A leucine on a loop of ribonuclease YobL, from Bacillales, juts into the site considered here. Around it lie strands carrying aromatic and aliphatic side chains, a largely hydrophobic helical stretch, and several arginines. The binder is a helical miniprotein of 84 residues.

Target sequence: MQRELNDTVVDVAEKTLGKEYKNYKAVEYTGTTKVDGEARDISRRVFQRLDIDYERIDLKTGMTNVQLMKKGRAPIWKDGTAIELHHLIQREPGSMVEIPASMHDEYNKILHGLVENGGSFRNNPVLRKQYDNFRTKYWRWRARQIENEQI

Starting binder: SEIVELLASLSPDKRADLYALMLSAFGDDFARMAEWFDRNPDPFFSEDPSPDDVDELAAVLSDYSDEQKERFLRIFRRLVEKLR

Predicted structure:
């Protein structure tokens, strides 16, 4: 059990560390949350988008993207839409990708009528709360990582 | 294969965007293929999949019917055409 967790972290780091992916970097998020008093593991791989402007100021709030993320909110893409976290496969917990809302909306237009809806976990209130808690904690975590790299 | 040729037609940044868009689209119908690509992102992020990776993908694909493979390829082509 402990060996499997360490092997997973090492495997992801070795596969992705030092590789330059044009728009993306893979990281491992580790953490837990409580849902209905039960501790749940929310650890997962996240493919982070590399071209987000963390100093961009959201005109509605006057906050930078880093300041939004510190509050657990998604950063804003250059076109004014939010960066969304999407499940890479339709399973909670599962790998995530950071993707601009505008790009995801264009994807939905391309695929209309070709695929069935997935993601039955979204109808499960425990798994939905687990995911919602992950998202807030993830953005706070990412903001701390960005600030630590700037120091 | 056609998948490899389609990937090669995209620049590296567009292959990465395809990865981000594609796996969520396949739902339960292609869950094992999606899981393989989740664990093996290199075809989308590098140019040179290993022979062992090619063999593993072929084994995963062998579990799908010809109709399922054709449906997968239609979705894959549509995404590649848009991203090109």
């Amino acid at each position: 059990m402990q060996r499997e967790l360490n092997d997973t972290v090492v495997d992801v780091a070795e596969k992705t560390l030092g590789k330059e992916y044009k728009n993306y970097k893979a990281v491992e998020y580790t953490g837990t949350t409580k849902v209905d008093g039960e501790a749940r593991d929310i650890s997962r791989r996240v493919f982070q988008r590399l071209d987000i402007d963390y100093e961009r100021i959201d005109l509605k709030t006057g906050m930078t993207n880093v300041q939004l993320m510190k509050k657990g909110r998604a950063p804003i893409w250059k076109d004014g839409t939010a960066i969304e976290l999407h499940h890479l496969i339709q399973r909670e917990p599962g790998s995530m990708v950071e993707i601009p809302a505008s790009m995801h909306d264009e994807y939905n237009k391309i695929l209309h009528g070709l695929v069935e809806n997935g993601g039955s976990f979204r109808n499960n209130p425990v798994l939905r709360k687990q995911y919602d808690n992950f998202r807030t904690k993830y953005w706070r975590w990412r903001a701390r990582q960005i600030e630590n790299e700037q120091i | 294969s056609e998948i490899v040729e389609l990937l090669a037609s995209l620049s590296p940044d567009k292959r990465a965007d395809l990865y981000a868009l594609m796996l969520s689209a396949f739902g339960d119908d292609f869950a094992r293929m999606a899981e393989w690509f989740d664990r093996n992102p290199d075809p989308f992020f590098s140019e040179d999949p290993s022979p062992d990776d090619v063999d593993e993908l072929a084994a995963v694909l062998s579990d799908y019917s010809d109709e399922q493979k054709e449906r997968f390829l239609r979705i894959f082509r549509r995404l590649v055409e848009k991203l090109r």

Every structure and binding effect described here is computed, not measured.

In the starting model, binder helix 2 lays Y19, A20, L21 and L23 across the target's hydrophobic surface, with Y19 and L23 meeting that loop leucine, L88. Helix 3 offers acidic residues to target R45 and R91, helix 4 touches an aromatic patch, and helix 6 covers target I110, L111 and L114. Each step makes two substitutions in the best design so far.

Step 1. It would seem that A16→D + L21→V leaves predicted affinity for the target far lower. Binder A16 rests on target Y24, and L21 on target I99, M103 and Y107; the variant cannot be placed reliably. A charge beside an aromatic ring and a shorter side chain in a hydrophobic patch are both plausible costs. The starting design stays.

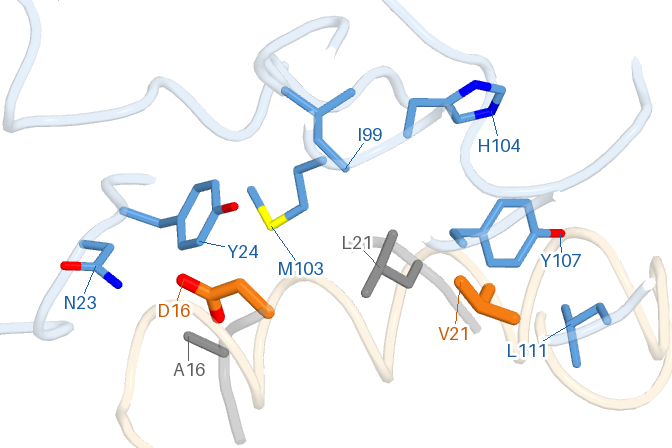
A16→D + L21→V overlaid on the earlier pose near target Y24, I99, M103 and Y107, with old side chains gray, new ones orange and target residues blue. In every panel, a dashed line is a polar contact in that particular model; the discussion ignores those that don't recur across predictions.

Step 2. L23→V + F45→I weakens modelled binding and is dropped. Binder L23 touches target L88, while F45 sits among target Y21, Y24 and F47. No dependable pose emerges, but both replacements are smaller and branch close to the backbone, so they may fall short of those partners.

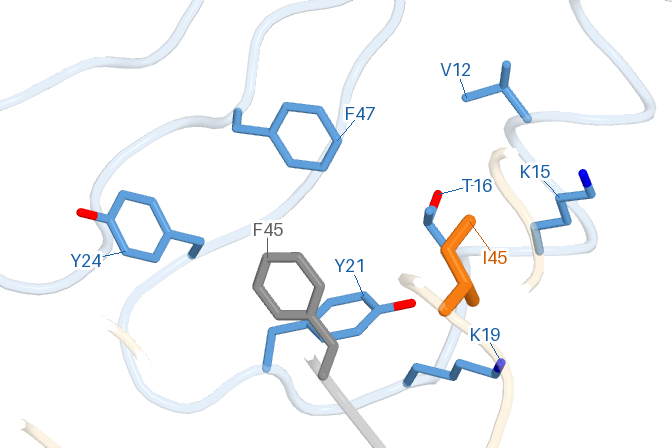
F45→I overlaid on the earlier pose, with target Y21, Y24 and F47.

Step 3. Summary for D13→G + A31→I: a predicted improvement. In helix 3, A31 has no steady partner, whereas I31 reaches target R91, whose long side chain offers nonpolar surface. Binder position 13 only grazes target K22 and N23, before and after. The pose shifts, bringing binder L23 against target I89 and binder P41 against target Y21. Extra packing is a reasonable explanation, though neither substitution is tested alone. This becomes the best design so far.

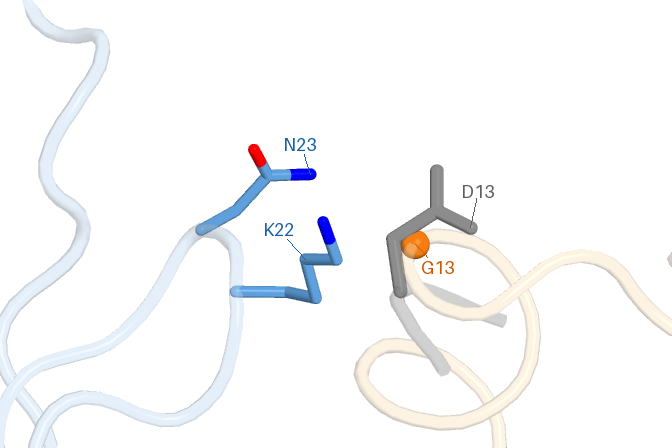
D13→G beside target K22 and N23.

Step 4. D17→E + F45→L is a computed gain for binding. The longer E17 retains the salt bridge to target R49 and the contact with target M103, but gives up a hydrogen bond to target Y24. Binder F45, by now resting on target Y21, gives way to a leucine against target Y24.

The binder shifts again: its L21 gains target L111, and its L23 gains target F47 and V97. Meanwhile binder A16, Y19 and A20 lose their packing against target Y24, L88 and V97, respectively. The benefit may therefore come from reseating helix 2, a reminder to look beyond the substituted positions. Both substitutions join those from step 3.

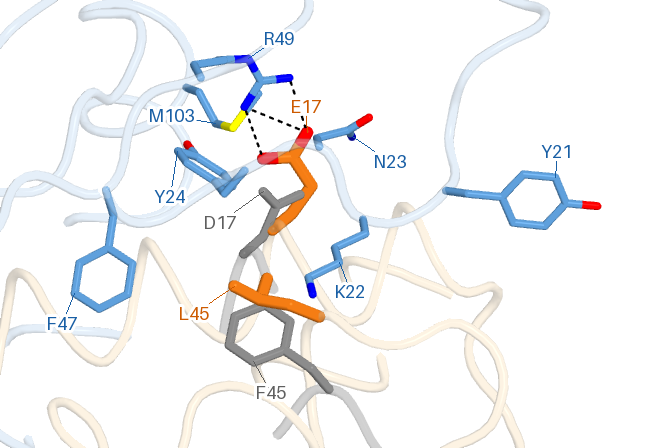
D17→E + F45→L with target Y21, Y24, R49 and M103.

Step 5. Predicted affinity following L23→N + D52→S turns out far lower, and the pair is discarded. Binder N23 still touches target L88 but loses target F47 and V97. Binder A34 also leaves target L88, although a salt bridge appears between binder D42 and target K19. Since position 52 has no steady contact in either form, the likelier cause is the polar amide placed among hydrophobic side chains.

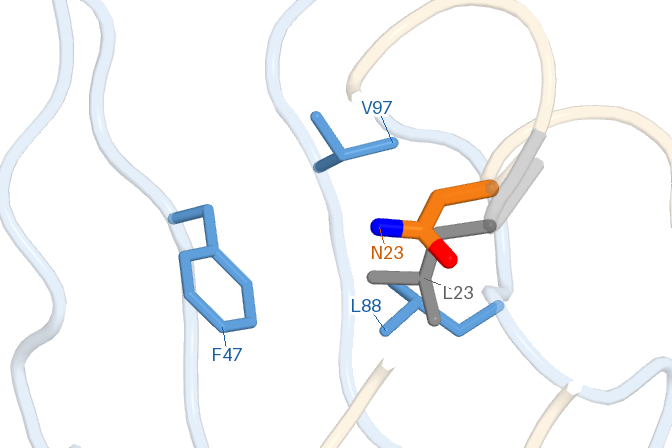
L23→N with target F47, L88 and V97.

Step 6. The L23→N + E35→R substitutions sharply reduce expected affinity for the target and are not kept. With no trustworthy pose, we must reason from the old contacts. Besides replacing the leucine again, this pair reverses the charge of binder E35, which pairs with target R91, so attraction probably becomes repulsion.

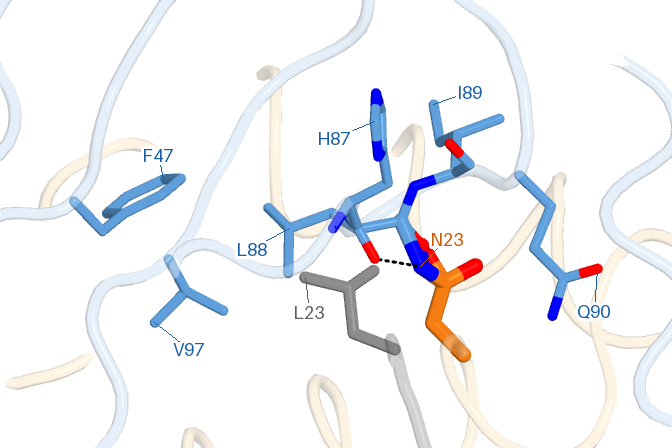
L23→N amid target F47, L88, I89 and V97.

Step 7. It would seem that A16→L + L23→N leaves computed affinity much lower. Binder A16 only brushes target K22, N23 and Y24, and the variant's placement is too uncertain to show what leucine does there. Added bulk evidently fails to rescue a design carrying N23, and the step 4 design stands.

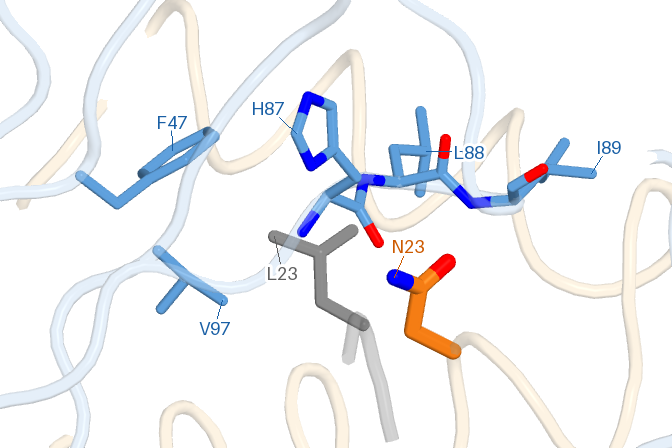
L23→N overlaid on the earlier pose, with target F47, L88 and V97.

Step 8. L21→F + L23→S greatly weakens predicted binding and is rejected. Binder L21 lies against target Y107 and L111, while L23 spans target F47, L88 and V97. The variant finds no convincing pose. Phenylalanine may crowd the first patch, while small, polar serine may leave the second unfilled.

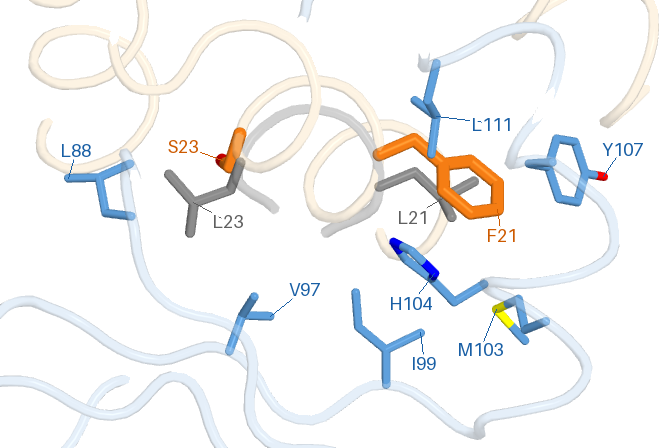
L21→F + L23→S overlaid on the earlier pose, with target L88, V97, Y107 and L111.

Step 9. Summary for G27→K + R78→A: a large predicted setback. G27, in a binder loop, makes a backbone-to-backbone hydrogen bond with target L114; K27 instead leans on target Q90 and V115. In helix 6, A78 still touches target I110, as arginine does, and binder D42 pairs with target K19. Glycine permits backbone shapes that other residues resist, which may explain the lost hydrogen bond. Neither substitution is kept.

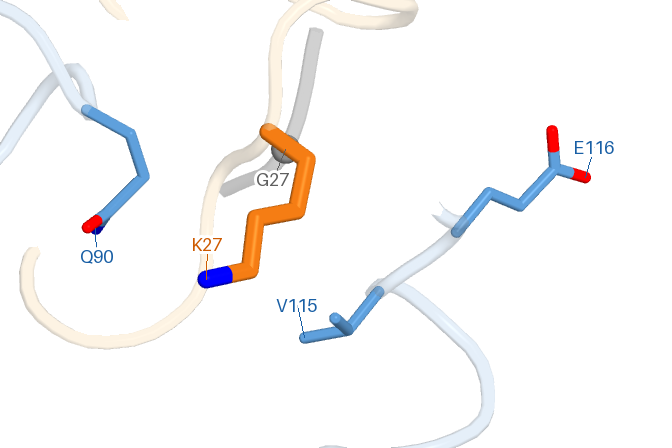
G27→K with target Q90, V115 and E116, the old binder overlaid on the new pose.

Step 10. F30→S + L45→Y is a heavy loss for modelled binding and is set aside. Binder F30 covers target L114, and L45 meets target Y24; their replacements cannot be located with confidence. Serine removes a broad hydrophobic surface from the loop, and tyrosine may be too bulky for the leucine's place.

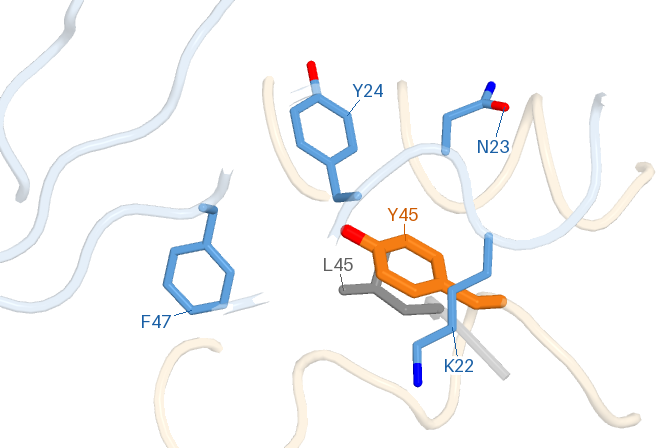
L45→Y overlaid on the earlier pose, with target Y24 and F47.

Step 11. Expected affinity following D38→F + P41→A turns out far lower, so neither is retained. Binder D38 forms a salt bridge and a backbone hydrogen bond with target R45, hydrogen-bonds to target S95 and touches target L88. Binder P41 merely skims target F47. No reliable pose results, but phenylalanine cannot replace a carboxylate's polar interactions, making it the stronger suspect.

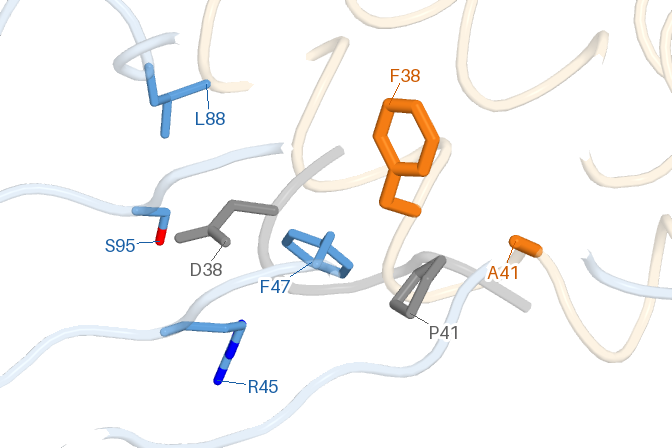
D38→F + P41→A overlaid on the earlier pose, with target R45, F47, L88 and S95.

Step 12. The P12→V + R78→I substitutions reduce predicted affinity and are dropped. V12 makes fuller contact with target K22 than proline does, and I78 stays on target I110. Binder K82 loses its packing against target E106, but these modest changes do not clearly explain the result.

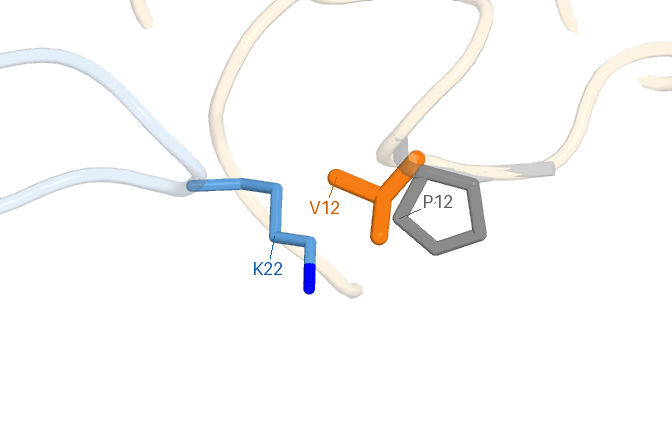
P12→V with target K22, the old binder overlaid on the new pose.

Step 13. It would seem that D29→R + L45→D leaves modelled affinity far lower. Binder D29 sits near the like-charged target E116, so reversing its charge looks attractive on paper. However, D45 puts a carboxylate where leucine meets target Y24, which could mask any benefit. Without a credible pose the effects remain tangled, and both substitutions are discarded.

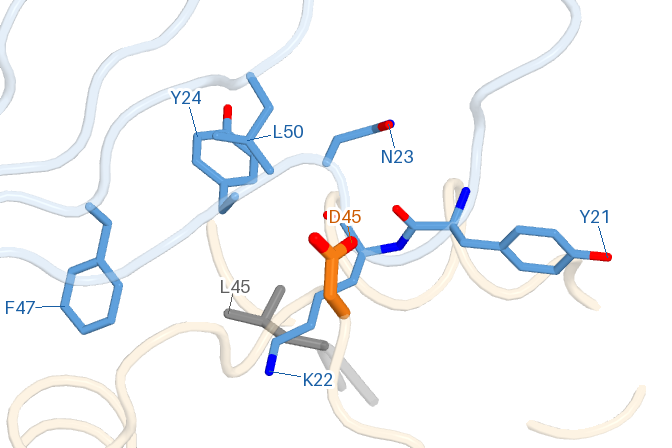
L45→D overlaid on the earlier pose, with target Y21, Y24 and F47.

Step 14. L21→I + L83→M weakens computed binding and is not adopted. Binder I21 keeps target Y107 but trades target L111 for I99, while M83, like the leucine before it, touches target Y107. The electrostatics look better, as binder D42 pairs with target K19 and binder D29 no longer has its charge near target E116. This suggests that side-chain shape matters here even when hydrophobicity is conserved.

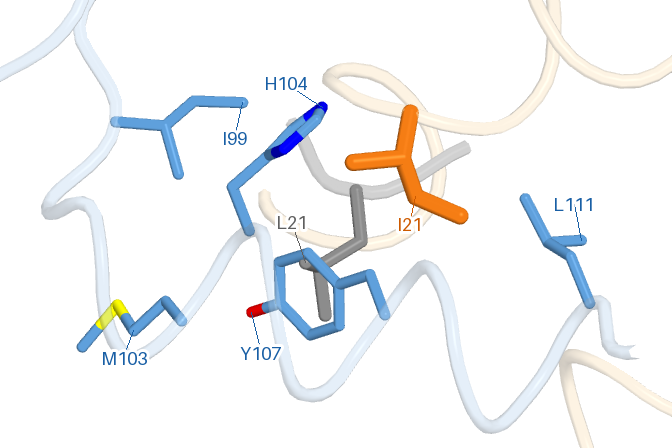
L21→I with target I99, Y107 and L111.

Step 15. Summary for E17→Y + A20→K: a major setback in the prediction. Binder E17 pairs with target R49, and A20 tucks against target Y24 and I99. The variant has no settled pose and is rejected. Tyrosine cannot form the salt bridge, and lysine probably forces length and charge into a space suited to a methyl group.

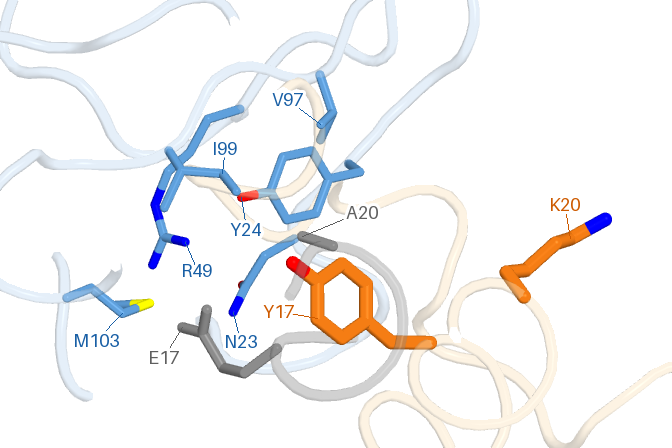
E17→Y + A20→K overlaid on the earlier pose, with target Y24, R49, I99 and M103.

Step 16. G13→N + E47→F is a steep loss for predicted binding and is dropped. Binder G13 scarcely reaches target N23, binder E47 has no steady partner, and the variant's pose is uncertain. The contacts do not explain this one.

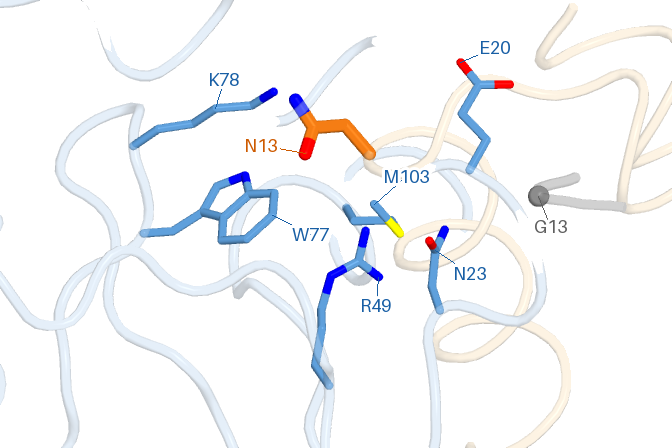
G13→N overlaid on the earlier pose, with target N23, R49 and M103.

Step 17. Computed affinity following A34→G + I75→A turns out lower, and the pair is not kept. Binder A34 lies against target L88 and I89, whereas G34 only grazes I89. Shortening binder I75 preserves contact with target L114 but loses target G113. Binder F26 leaves target L114 and binder K82 leaves target I110. New backbone hydrogen bonds from F26 to target L88 and Q90, and contact between binder A16 and target K22, apparently cannot offset the thinner packing.

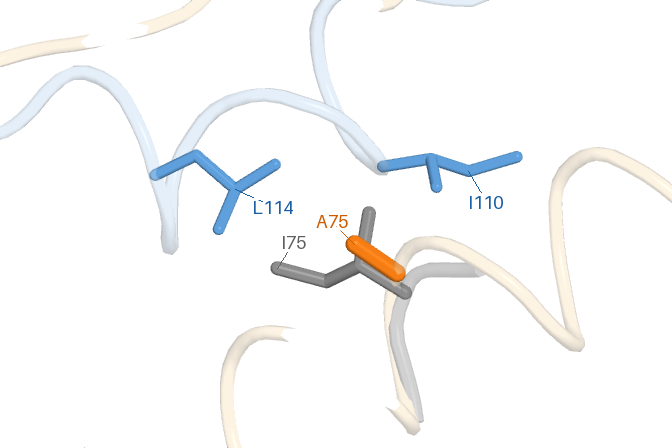
I75→A with target I110 and L114, the old binder overlaid on the new pose.

Step 18. The E17→Y + R39→W substitutions greatly reduce predicted affinity and are discarded. The variant cannot be positioned with confidence. Binder R39 has only a glancing contact with target R45, so losing the salt bridge from E17 to target R49, as in step 15, is the simpler explanation, although tryptophan's bulk may contribute.

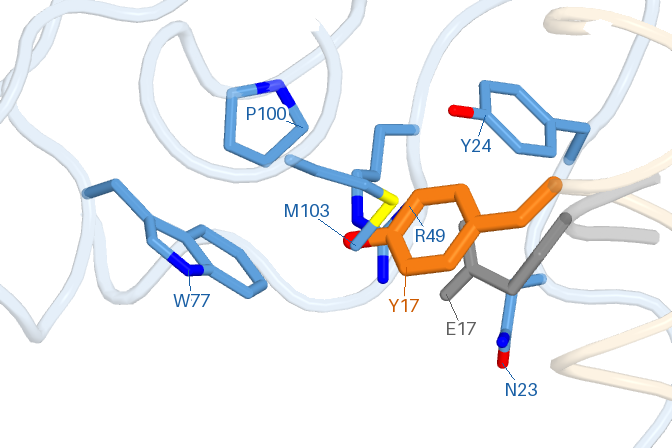
E17→Y overlaid on the earlier pose, with target Y24, R49 and M103.

The best design overall comes from step 4 and carries D13→G + D17→E + A31→I + F45→L. It is predicted to bind far better than the start, with a confidently modelled interface.

Final binder: SEIVELLASLSPGKRAELYALMLSAFGDDFIRMAEWFDRNPDPFLSEDPSPDDVDELAAVLSDYSDEQKERFLRIFRRLVEKLR

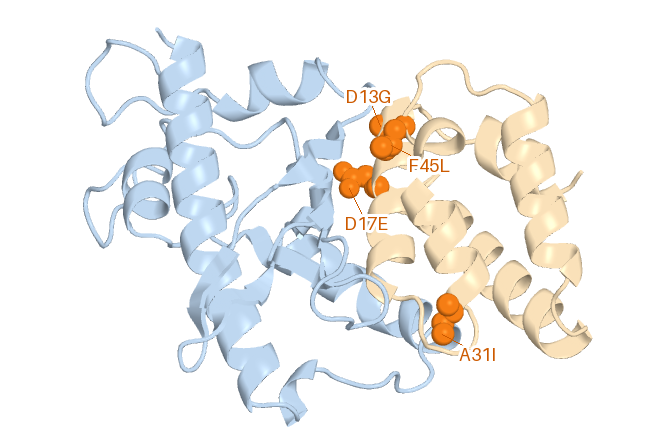
The whole final complex, with the target pale blue, the binder pale orange and side chains that differ from the start as orange spheres.

The predictions favor a hydrophobic centre on binder helix 2: leucine at 23 against target F47, L88 and V97, leucine at 21 against target Y107 and L111, and a small alanine at 20. Around it, binder I31 and A34 cover target I89, and L45 meets target Y24. Binder F26, F30 and I75 gather around target L114, whose backbone bonds to binder G27, while R78, L79, K82 and L83 cover the target helix around Y107 and I110. The models also favor acids facing the target's arginines: binder E17 to R49, E35 to R91 and D38 to R45.

Because substitutions come in pairs, single-position lessons remain inferences. Still, the predictions argue against polar residues at binder position 23, reshaping L21, a long charged side chain at 20, aspartate or tyrosine at 45, replacing G27, trimming the packing at 30, 34 or 75, and exchanging those acids for aromatic or positive side chains.